Binder design against a DUF4304 domain-containing protein from Planctomycetaceae

Target sequence: MLTQAIQAELKPHGFQRKGANWYLFSETMITVLNLQKSQYGATYFLNLGFWLQQIEHNDFPREYQCHVRTRASSLWPEGSHRPEAGAPRIADLLNIDEYSCDDGKRLEQISQFVAEKLVPVLKAGVTLEGLNQLLAEHDEFQITLAARNALKLPVSD

Starting binder: MSEIEKILLSMYEYVARWSKDKLTFEEKIKVTYKLFDKELNKRLGKTLTLEEFKKLYIEFYKKINQ

Structure prediction before any mutation:
């Protein structure tokens, strides 16, 4: 199951699981990973949220409530994390209905993607400095006005 | 499902997850375009106008509700 593969990779890094959500906490940030199942089939989405603790209190925010948000498919839309090994795109691996793949191979490649791509991003965003670096390197984040003000970012992007 | 339809599904369900019944259909289209125009440009290799996106969104919406 996808949740087991994700859990196995995140647990050693201190993530706390709550249903289809994984949380990493610091004094300043909460990092959230969500596995969303499609309402229209056996397709899944990986949603990332970064909650700034200085703005407001929430013990376990949903990723869509977070002040800074993105998705795995937005950060890595075209290439696989291991093109030389023939690894498919994460969006294909998560699309069980339309991307045919051996279940063991699918889970192994999802685990590799989580370890090599997601964990570094999720851990970077557990500090304000790391979050600022992510935002400087990527333009695929949705950022609330409150977060732009708190991070001293331009209000128009 | 075509590549653009897969992209639209992902975007549609992302917005649906937090908007629920708080946005009109027209508002959902506009919000989706605003949130994802950069990603669409990357994936399609071209920039869509809001009207072009709206046409694609409506066609997609009709298809998934058949």
């Amino acid at each position: 199951m996808l949740t087991q593969a994700i859990q196995a990779e995140l647990k050693p890094h201190g993530f706390q699981r709550k249903g289809a959500n994984w949380y990493l906490f610091s004094e300043t940030m909460i990092t959230v990973l969500n596995l969303q199942k499609s309402q229209y089939g056996a397709t899944y989405f990986l949603n990332l949220g970064f909650w700034l603790q200085q703005i407001e209190h929430n013990d376990f925010p949903r990723e869509y409530q977070c002040h800074v948000r993105t998705r795995a498919s937005s950060l890595w839309p075209e290439g696989s994390h291991r093109p030389e090994a023939g690894a498919p795109r994460i969006a294909d691996l998560l699309n069980i209905d339309e991307y045919s793949c051996d279940d063991g191979k699918r889970l192994e490649q999802i685990s590799q993607f989580v370890a090599e791509k997601l964990v570094p991003v999720l851990k970077a965003g557990v500090t304000l400095e790391g979050l600022n670096q992510l935002l400087a390197e990527h333009d695929e984040f949705q950022i609330t006005l409150a977060a732009r003000n708190a991070l001293k970012l331009p209000v128009s992007d | 499902m075509s590549e653009i339809e897969k992209i639209l599904l992902s975007m549609y369900e992302y917005v649906a997850r937090w908007s629920k019944d708080k946005l009109t259909f027209e508002e959902k289209i506009k919000v989706t375009y605003k949130l994802f125009d950069k990603e669409l440009n990357k994936r399609l290799g071209k920039t869509l106008t809001l009207e072009e996106f709206k046409k694609l969104y409506i066609e997609f919406y009709k298809k998934i509700n058949q």

Nothing here is measured: the structures are computed, and every effect on binding is a judgement drawn from how a model rates the interface.

1. What happens if the binder's glutamate 3 goes to alanine, glutamate 13 to aspartate and arginine 43 to phenylalanine? On the target, Glu3 pairs with Arg89, Arg43 grazes Pro77, and Glu13 hydrogen-bonds to Gln36, Ser38 and Gln39 while lying against Tyr40 and Phe45. Predicted binding diminishes sharply, and no reliable pose emerges. Aspartate may be too short for that network, though any of the swaps could be responsible.

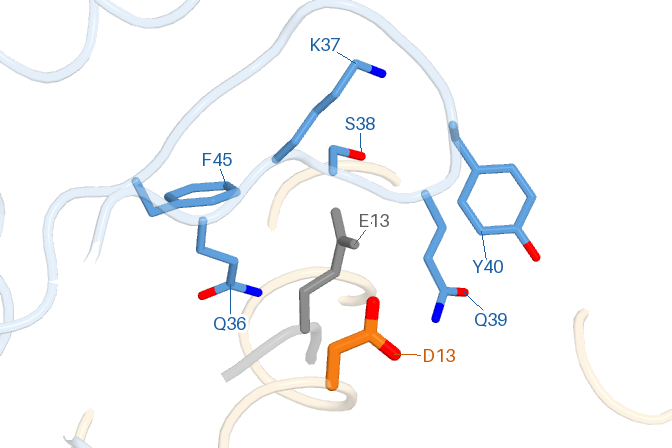
Glutamate 13 to aspartate near target Ser38, Tyr40 and Phe45, with the old side chain gray, the new one orange and target residues blue. These views use one predicted model apiece and draw its polar contacts as dashes; the text counts only contacts that most of the models share.

2. How about tyrosine 14 to tryptophan with glutamate 39 to arginine? Tyr14 touches target Asn47, Arg71 and Gln142; Glu39 hydrogen-bonds to target Ser74. Predicted binding hardly moves, so the starting binder remains the working design. Trp14 covers the target's Arg69, Thr70, Arg71 and Gln142, while Arg39 reaches its Ser73 and Pro77, apparently an even trade.

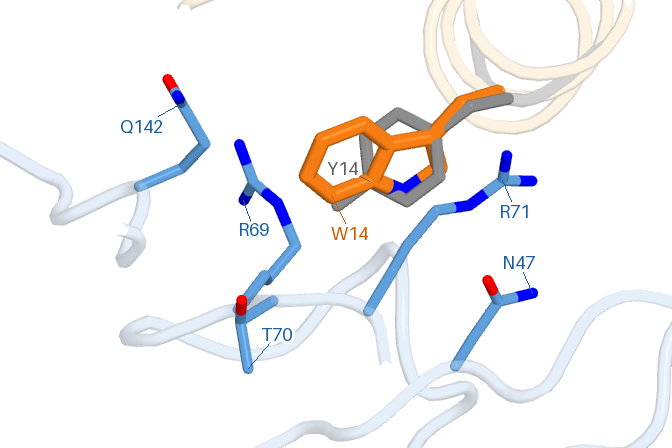
Tyrosine 14 to tryptophan beside target Arg69, Arg71 and Gln142.

3. What follows from methionine 11 to lysine and tryptophan 18 to serine? Met11 brushes target Arg71, and Trp18 rests on target Tyr64. The pair is predicted to boost binding and enters the working design. Both positions keep their partners, while binder Leu9 gains target Phe45 and binder Phe36 gains target Arg69 and Thr70. Shedding bulk perhaps lets the helices settle closer.

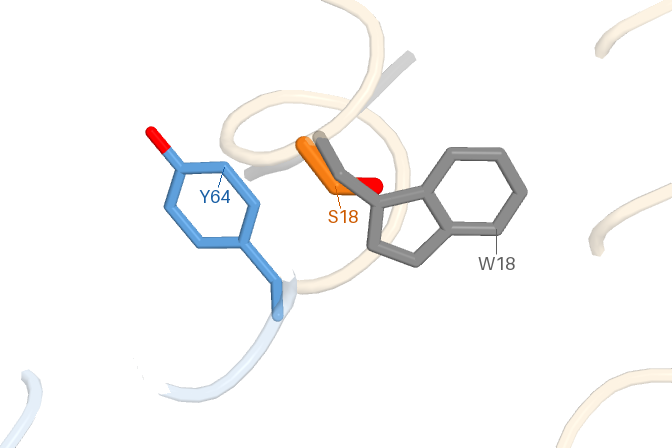
Tryptophan 18 to serine beside target Tyr64.

4. Now, what of serine 10 to aspartate, tyrosine 14 to phenylalanine and glutamate 39 to methionine? Ser10 contacts target Phe45 and Arg71, Tyr14 lies against target Asn47, Tyr64 and Arg71 and hydrogen-bonds to Arg69, and Glu39 bonds to target Ser73. The model predicts a boost in binding, and all three carry forward. Asp10 adds a salt bridge to Arg71 and a hydrogen bond to Ser73, Phe14 spreads over target Arg69, Thr70, Arg71 and Gln142, and Met39 leans on Ser73. An acid and a ring plausibly suit this arginine patch, matching both its charge and its flat surfaces.

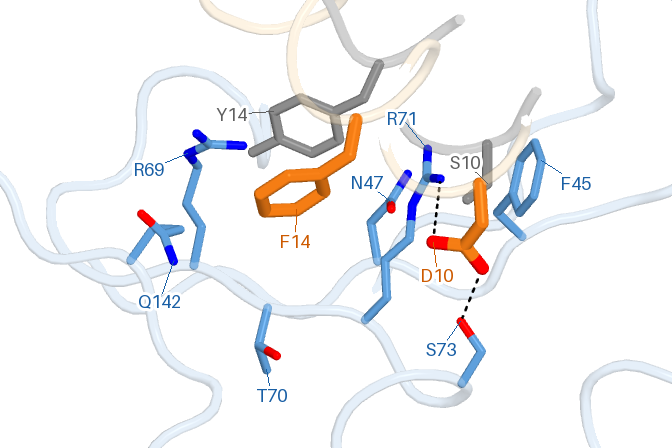
Tyrosine 14 to phenylalanine and serine 10 to aspartate around target Arg69, Arg71 and Ser73.

5. Suppose we take aspartate 10 to serine, lysine 20 to phenylalanine and lysine 38 to asparagine? On the target, Asp10 pairs with Arg71, Lys20 touches Tyr64, and Lys38 bonds to the Asp139 backbone. This mutant is predicted to diminish binding greatly. Ser10 still hydrogen-bonds to Arg71, Phe20 shifts to target Gln142, and Asn38 only skims target Glu140. Losing complementary charges on both helices is a likely cause.

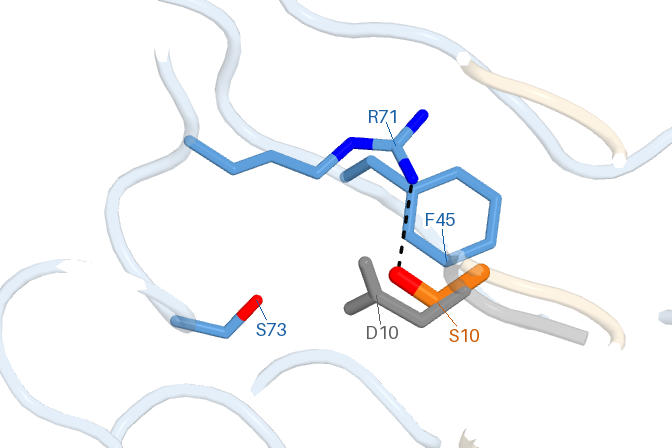
Aspartate 10 to serine near target Phe45, Arg71 and Ser73.

6. Where do lysine 20 to glycine and leucine 35 to phenylalanine lead? Lys20 rests on target Tyr64, Leu35 on target Gln142. Computed binding diminishes. Gly20 holds no lasting contact, and although Phe35 stays on Gln142, binder Lys38 and Met39 lose their partners. The larger ring may displace the second helix, or glycine may loosen the preceding loop.

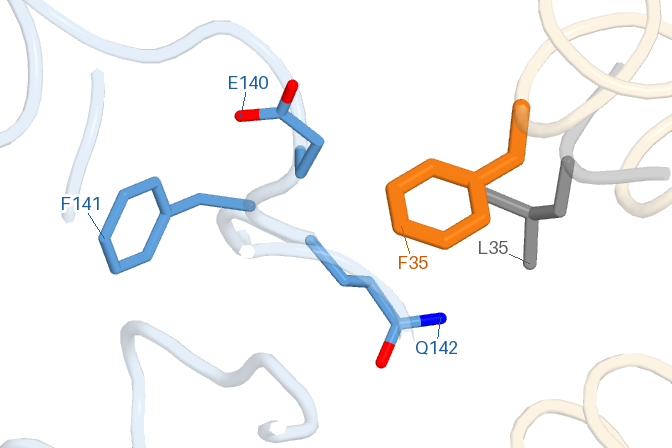
Leucine 35 to phenylalanine near target Glu140, Phe141 and Gln142.

7. What do we expect of phenylalanine 14 to isoleucine and isoleucine 64 to threonine? Phe14 spans target Arg69, Thr70, Arg71 and Gln142; Ile64 meets target Tyr40. A steep drop in binding is predicted. Thr64 retains Tyr40, but Ile14 keeps only Arg71. A branched side chain probably cannot cover what a flat ring does.

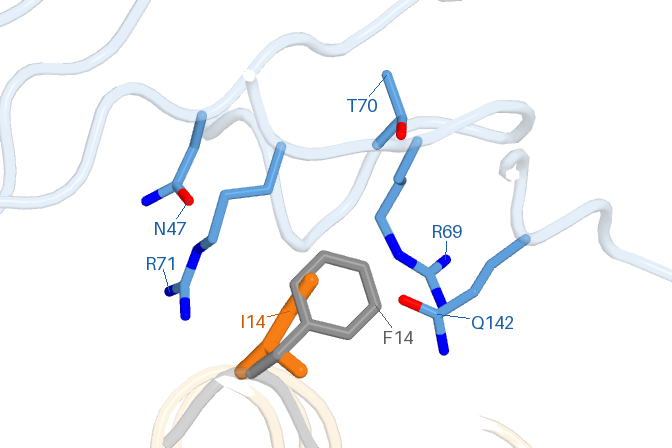
Phenylalanine 14 to isoleucine beside target Arg69, Thr70, Arg71 and Gln142.

8. And lysine 6 to histidine with glutamate 13 to asparagine? Lys6 forms a salt bridge with target Glu98, while Glu13 sits along target Ser38, Gln39, Tyr40 and Phe45. These swaps are predicted to diminish binding severely, leaving the binder's placement uncertain. Each gives up both reach and charge, so either could be at fault.

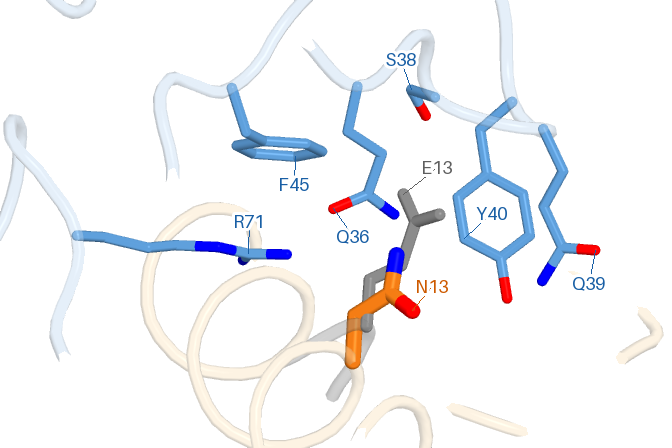
Glutamate 13 to asparagine near target Ser38, Gln39, Tyr40 and Phe45.

9. What comes of aspartate 10 to asparagine, glutamate 13 to serine and leucine 35 to tyrosine? Their present target partners include Arg71, the Ser38 loop and Gln142, respectively. Modelled binding diminishes markedly. Asn10 makes hydrogen bonds but no salt bridge, Ser13 leaves the loop for Arg71, and Tyr35 remains on Gln142. Neutral hydrogen bonds seem a poor substitute for the acids' contacts.

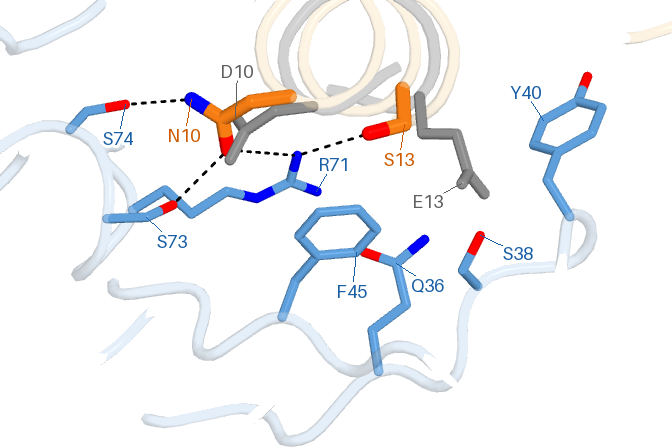
Aspartate 10 to asparagine and glutamate 13 to serine near target Ser38, Arg71 and Ser73.

10. How do glutamate 3 to aspartate, leucine 9 to methionine and tyrosine 12 to phenylalanine fare? Glu3 pairs with target Arg89; the others lie against target Tyr40. The prediction is for much diminished binding. All three keep their partners, so the local contacts offer no explanation, although binder Leu35, Lys38 and Met39 lose contacts farther away.

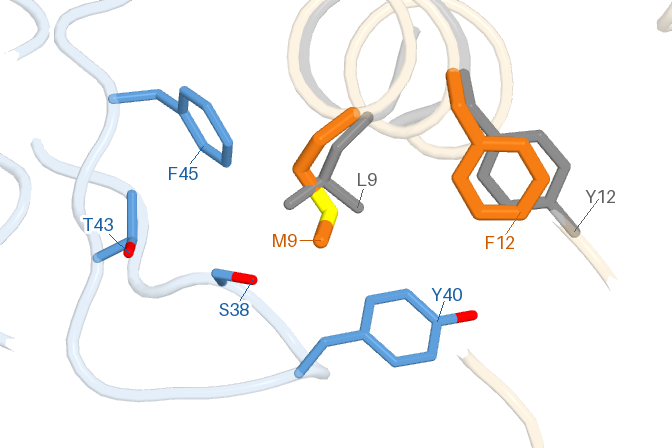
Leucine 9 to methionine and tyrosine 12 to phenylalanine around target Tyr40.

11. What about aspartate 37 to asparagine and arginine 43 to tyrosine? Asp37 has no regular target partner, and Arg43 touches target Pro77 close to the similarly positive target Arg89. This mutant is predicted to boost binding and becomes the working design. Asn37 stays unengaged, whereas Tyr43 lies against Pro77 and Arg89 and hydrogen-bonds to Arg89 and the target's Ser73 backbone. Replacing repulsion with ring contact is the likeliest reason, though neither swap is tested alone.

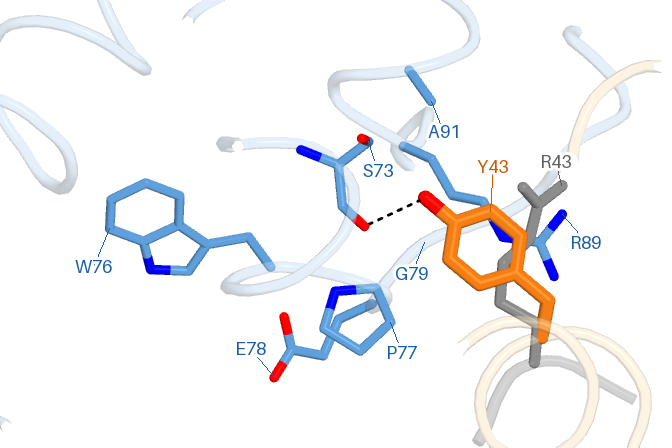
Arginine 43 to tyrosine among target Ser73, Pro77 and Arg89.

12. Next, arginine 17 to asparagine with tyrosine 43 to arginine? On the target, Arg17 pairs with Glu63, hydrogen-bonds to Asn34 and touches Gln36 and Tyr64; Tyr43 engages Ser73, Pro77 and Arg89. Predicted binding falls heavily. Asn17 reaches only Gln36 and Tyr64, and Arg43 again sits near Arg89. A lost attraction and a restored repulsion probably add up.

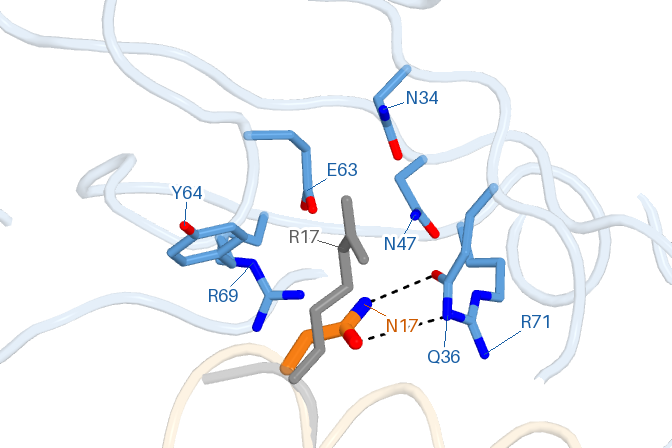
Arginine 17 to asparagine near target Asn34, Gln36, Glu63 and Tyr64.

13. What if aspartate 10 goes to leucine and phenylalanine 14 to glutamate? Both currently engage target Arg71, one by charge and one by its ring. The swaps are expected to diminish binding strongly. Leu10 lacks the salt bridge, and Glu14 touches Arg71 and target Gln142 without replacing it. The arrangement of acid and nonpolar group appears to matter.

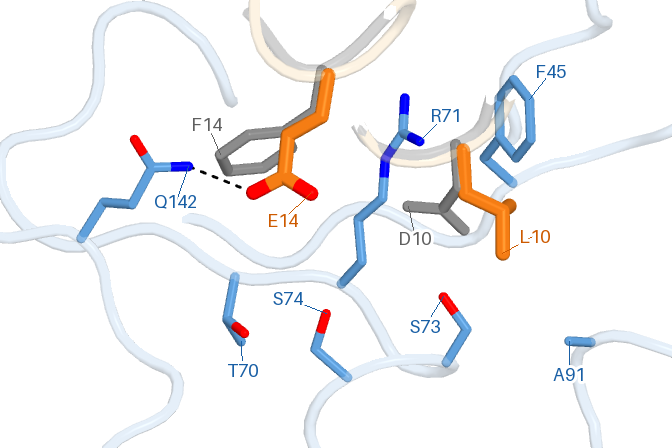
Phenylalanine 14 to glutamate and aspartate 10 to leucine around target Phe45, Arg71 and Gln142.

14. What results from aspartate 10 to glutamate, glutamate 13 to alanine and isoleucine 64 to leucine? Asp10 holds target Arg71 and Ser73, Glu13 the target's Ser38 loop, and Ile64 target Tyr40. Binding is predicted to diminish drastically, with no dependable docking. Alanine cannot make Glu13's side-chain hydrogen bonds, making it a reasonable suspect, though the other swaps may contribute.

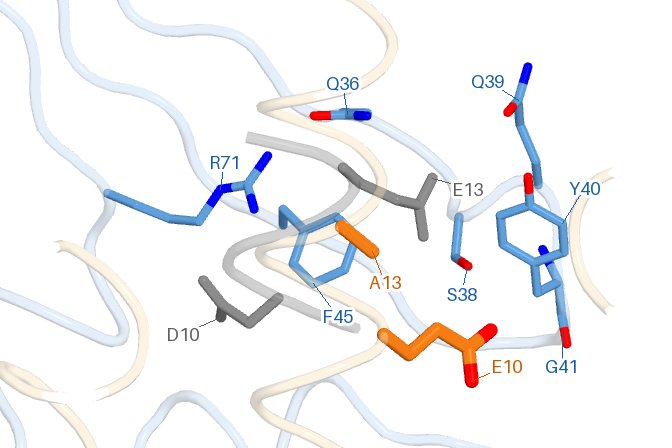
Aspartate 10 to glutamate and glutamate 13 to alanine, overlaid on the earlier design's pose near target Ser38, Tyr40 and Arg71.

15. How does the binder respond to lysine 34 to leucine and lysine 38 to glutamate? Lys34 just reaches target Asp157, and Lys38 contacts target Asp139. A large loss of binding is predicted. Neither replacement keeps a stable contact, and binder Lys42 loses its salt bridge to Asp139. The acidic patch there presumably repels the added negative charge.

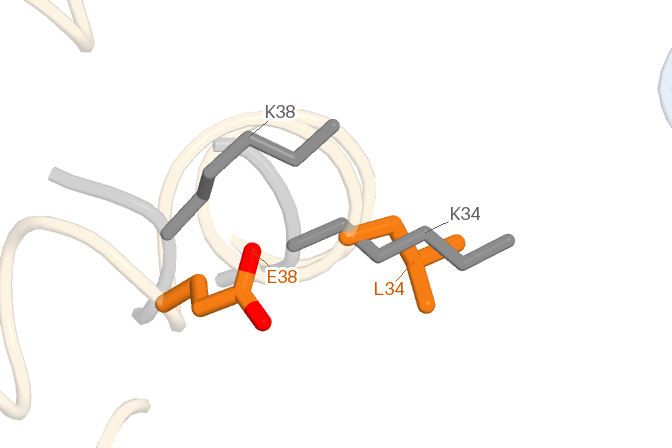
Lysine 38 to glutamate and lysine 34 to leucine, with the old binder overlaid on the new pose and no target residue near enough to draw.

16. What of arginine 17 to tyrosine, serine 18 to glutamine and leucine 35 to tyrosine? On the target, Arg17 bonds to Glu63 and Asn34, Ser18 bonds to Arg69, and Leu35 touches Gln142. Together they are predicted to diminish binding. Gln18 adds hydrogen bonds to target Tyr64 and Gln142, and Tyr35 keeps its partner, but Tyr17 only rests on target Gln36 and Tyr64. The missing salt bridge may outweigh the additions.

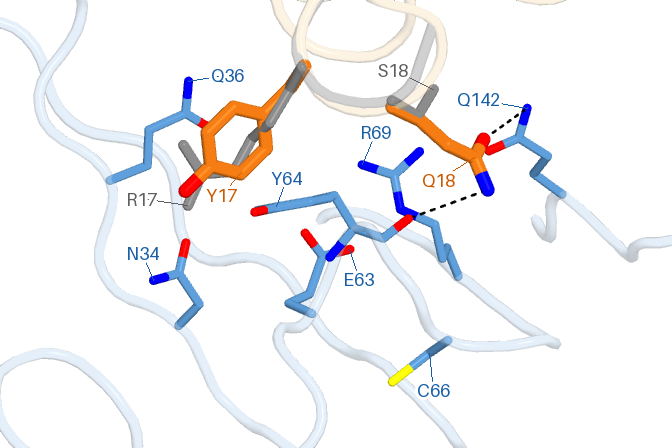
Arginine 17 to tyrosine and serine 18 to glutamine near target Glu63, Tyr64 and Arg69.

The best design overall is mutant 11, which also carries the swaps of mutants 3 and 4. It is predicted to bind far better than the start, with a confidently modelled interface.

Final binder: MSEIEKILLDKYEFVARSSKDKLTFEEKIKVTYKLFNKMLNKYLGKTLTLEEFKKLYIEFYKKINQ

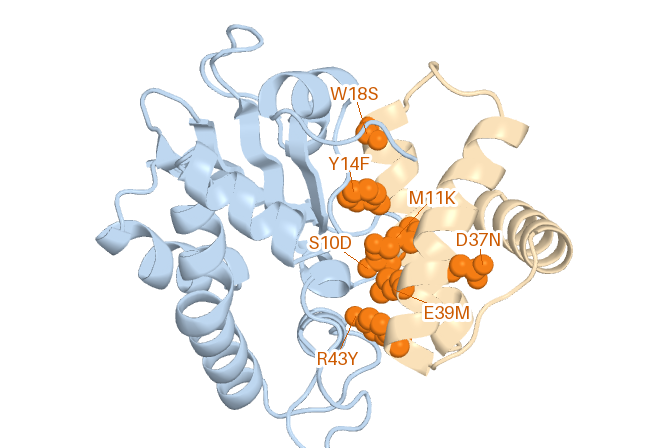
The final complex, with the target pale blue, the binder pale orange and side chains changed from the start as orange spheres.

What does this target want? Since swaps always come in groups, each preference is an inference. On the binder's first helix, the predictions favor aspartate at 10 and a flat ring at 14 for the target's Arg71 patch, glutamate at 13 for its Ser38 loop, and arginine at 17 for its Glu63. On the second, they favor leucine at 35 against target Gln142, lysines at 38 and 42 facing target Asp139 and Glu140, and tyrosine at 43 against target Pro77 and Arg89. They weigh against shortening binder Glu13 or Arg17, removing the charge at 10 or the ring at 14, and placing like charges beside the target's Arg89 or Asp139.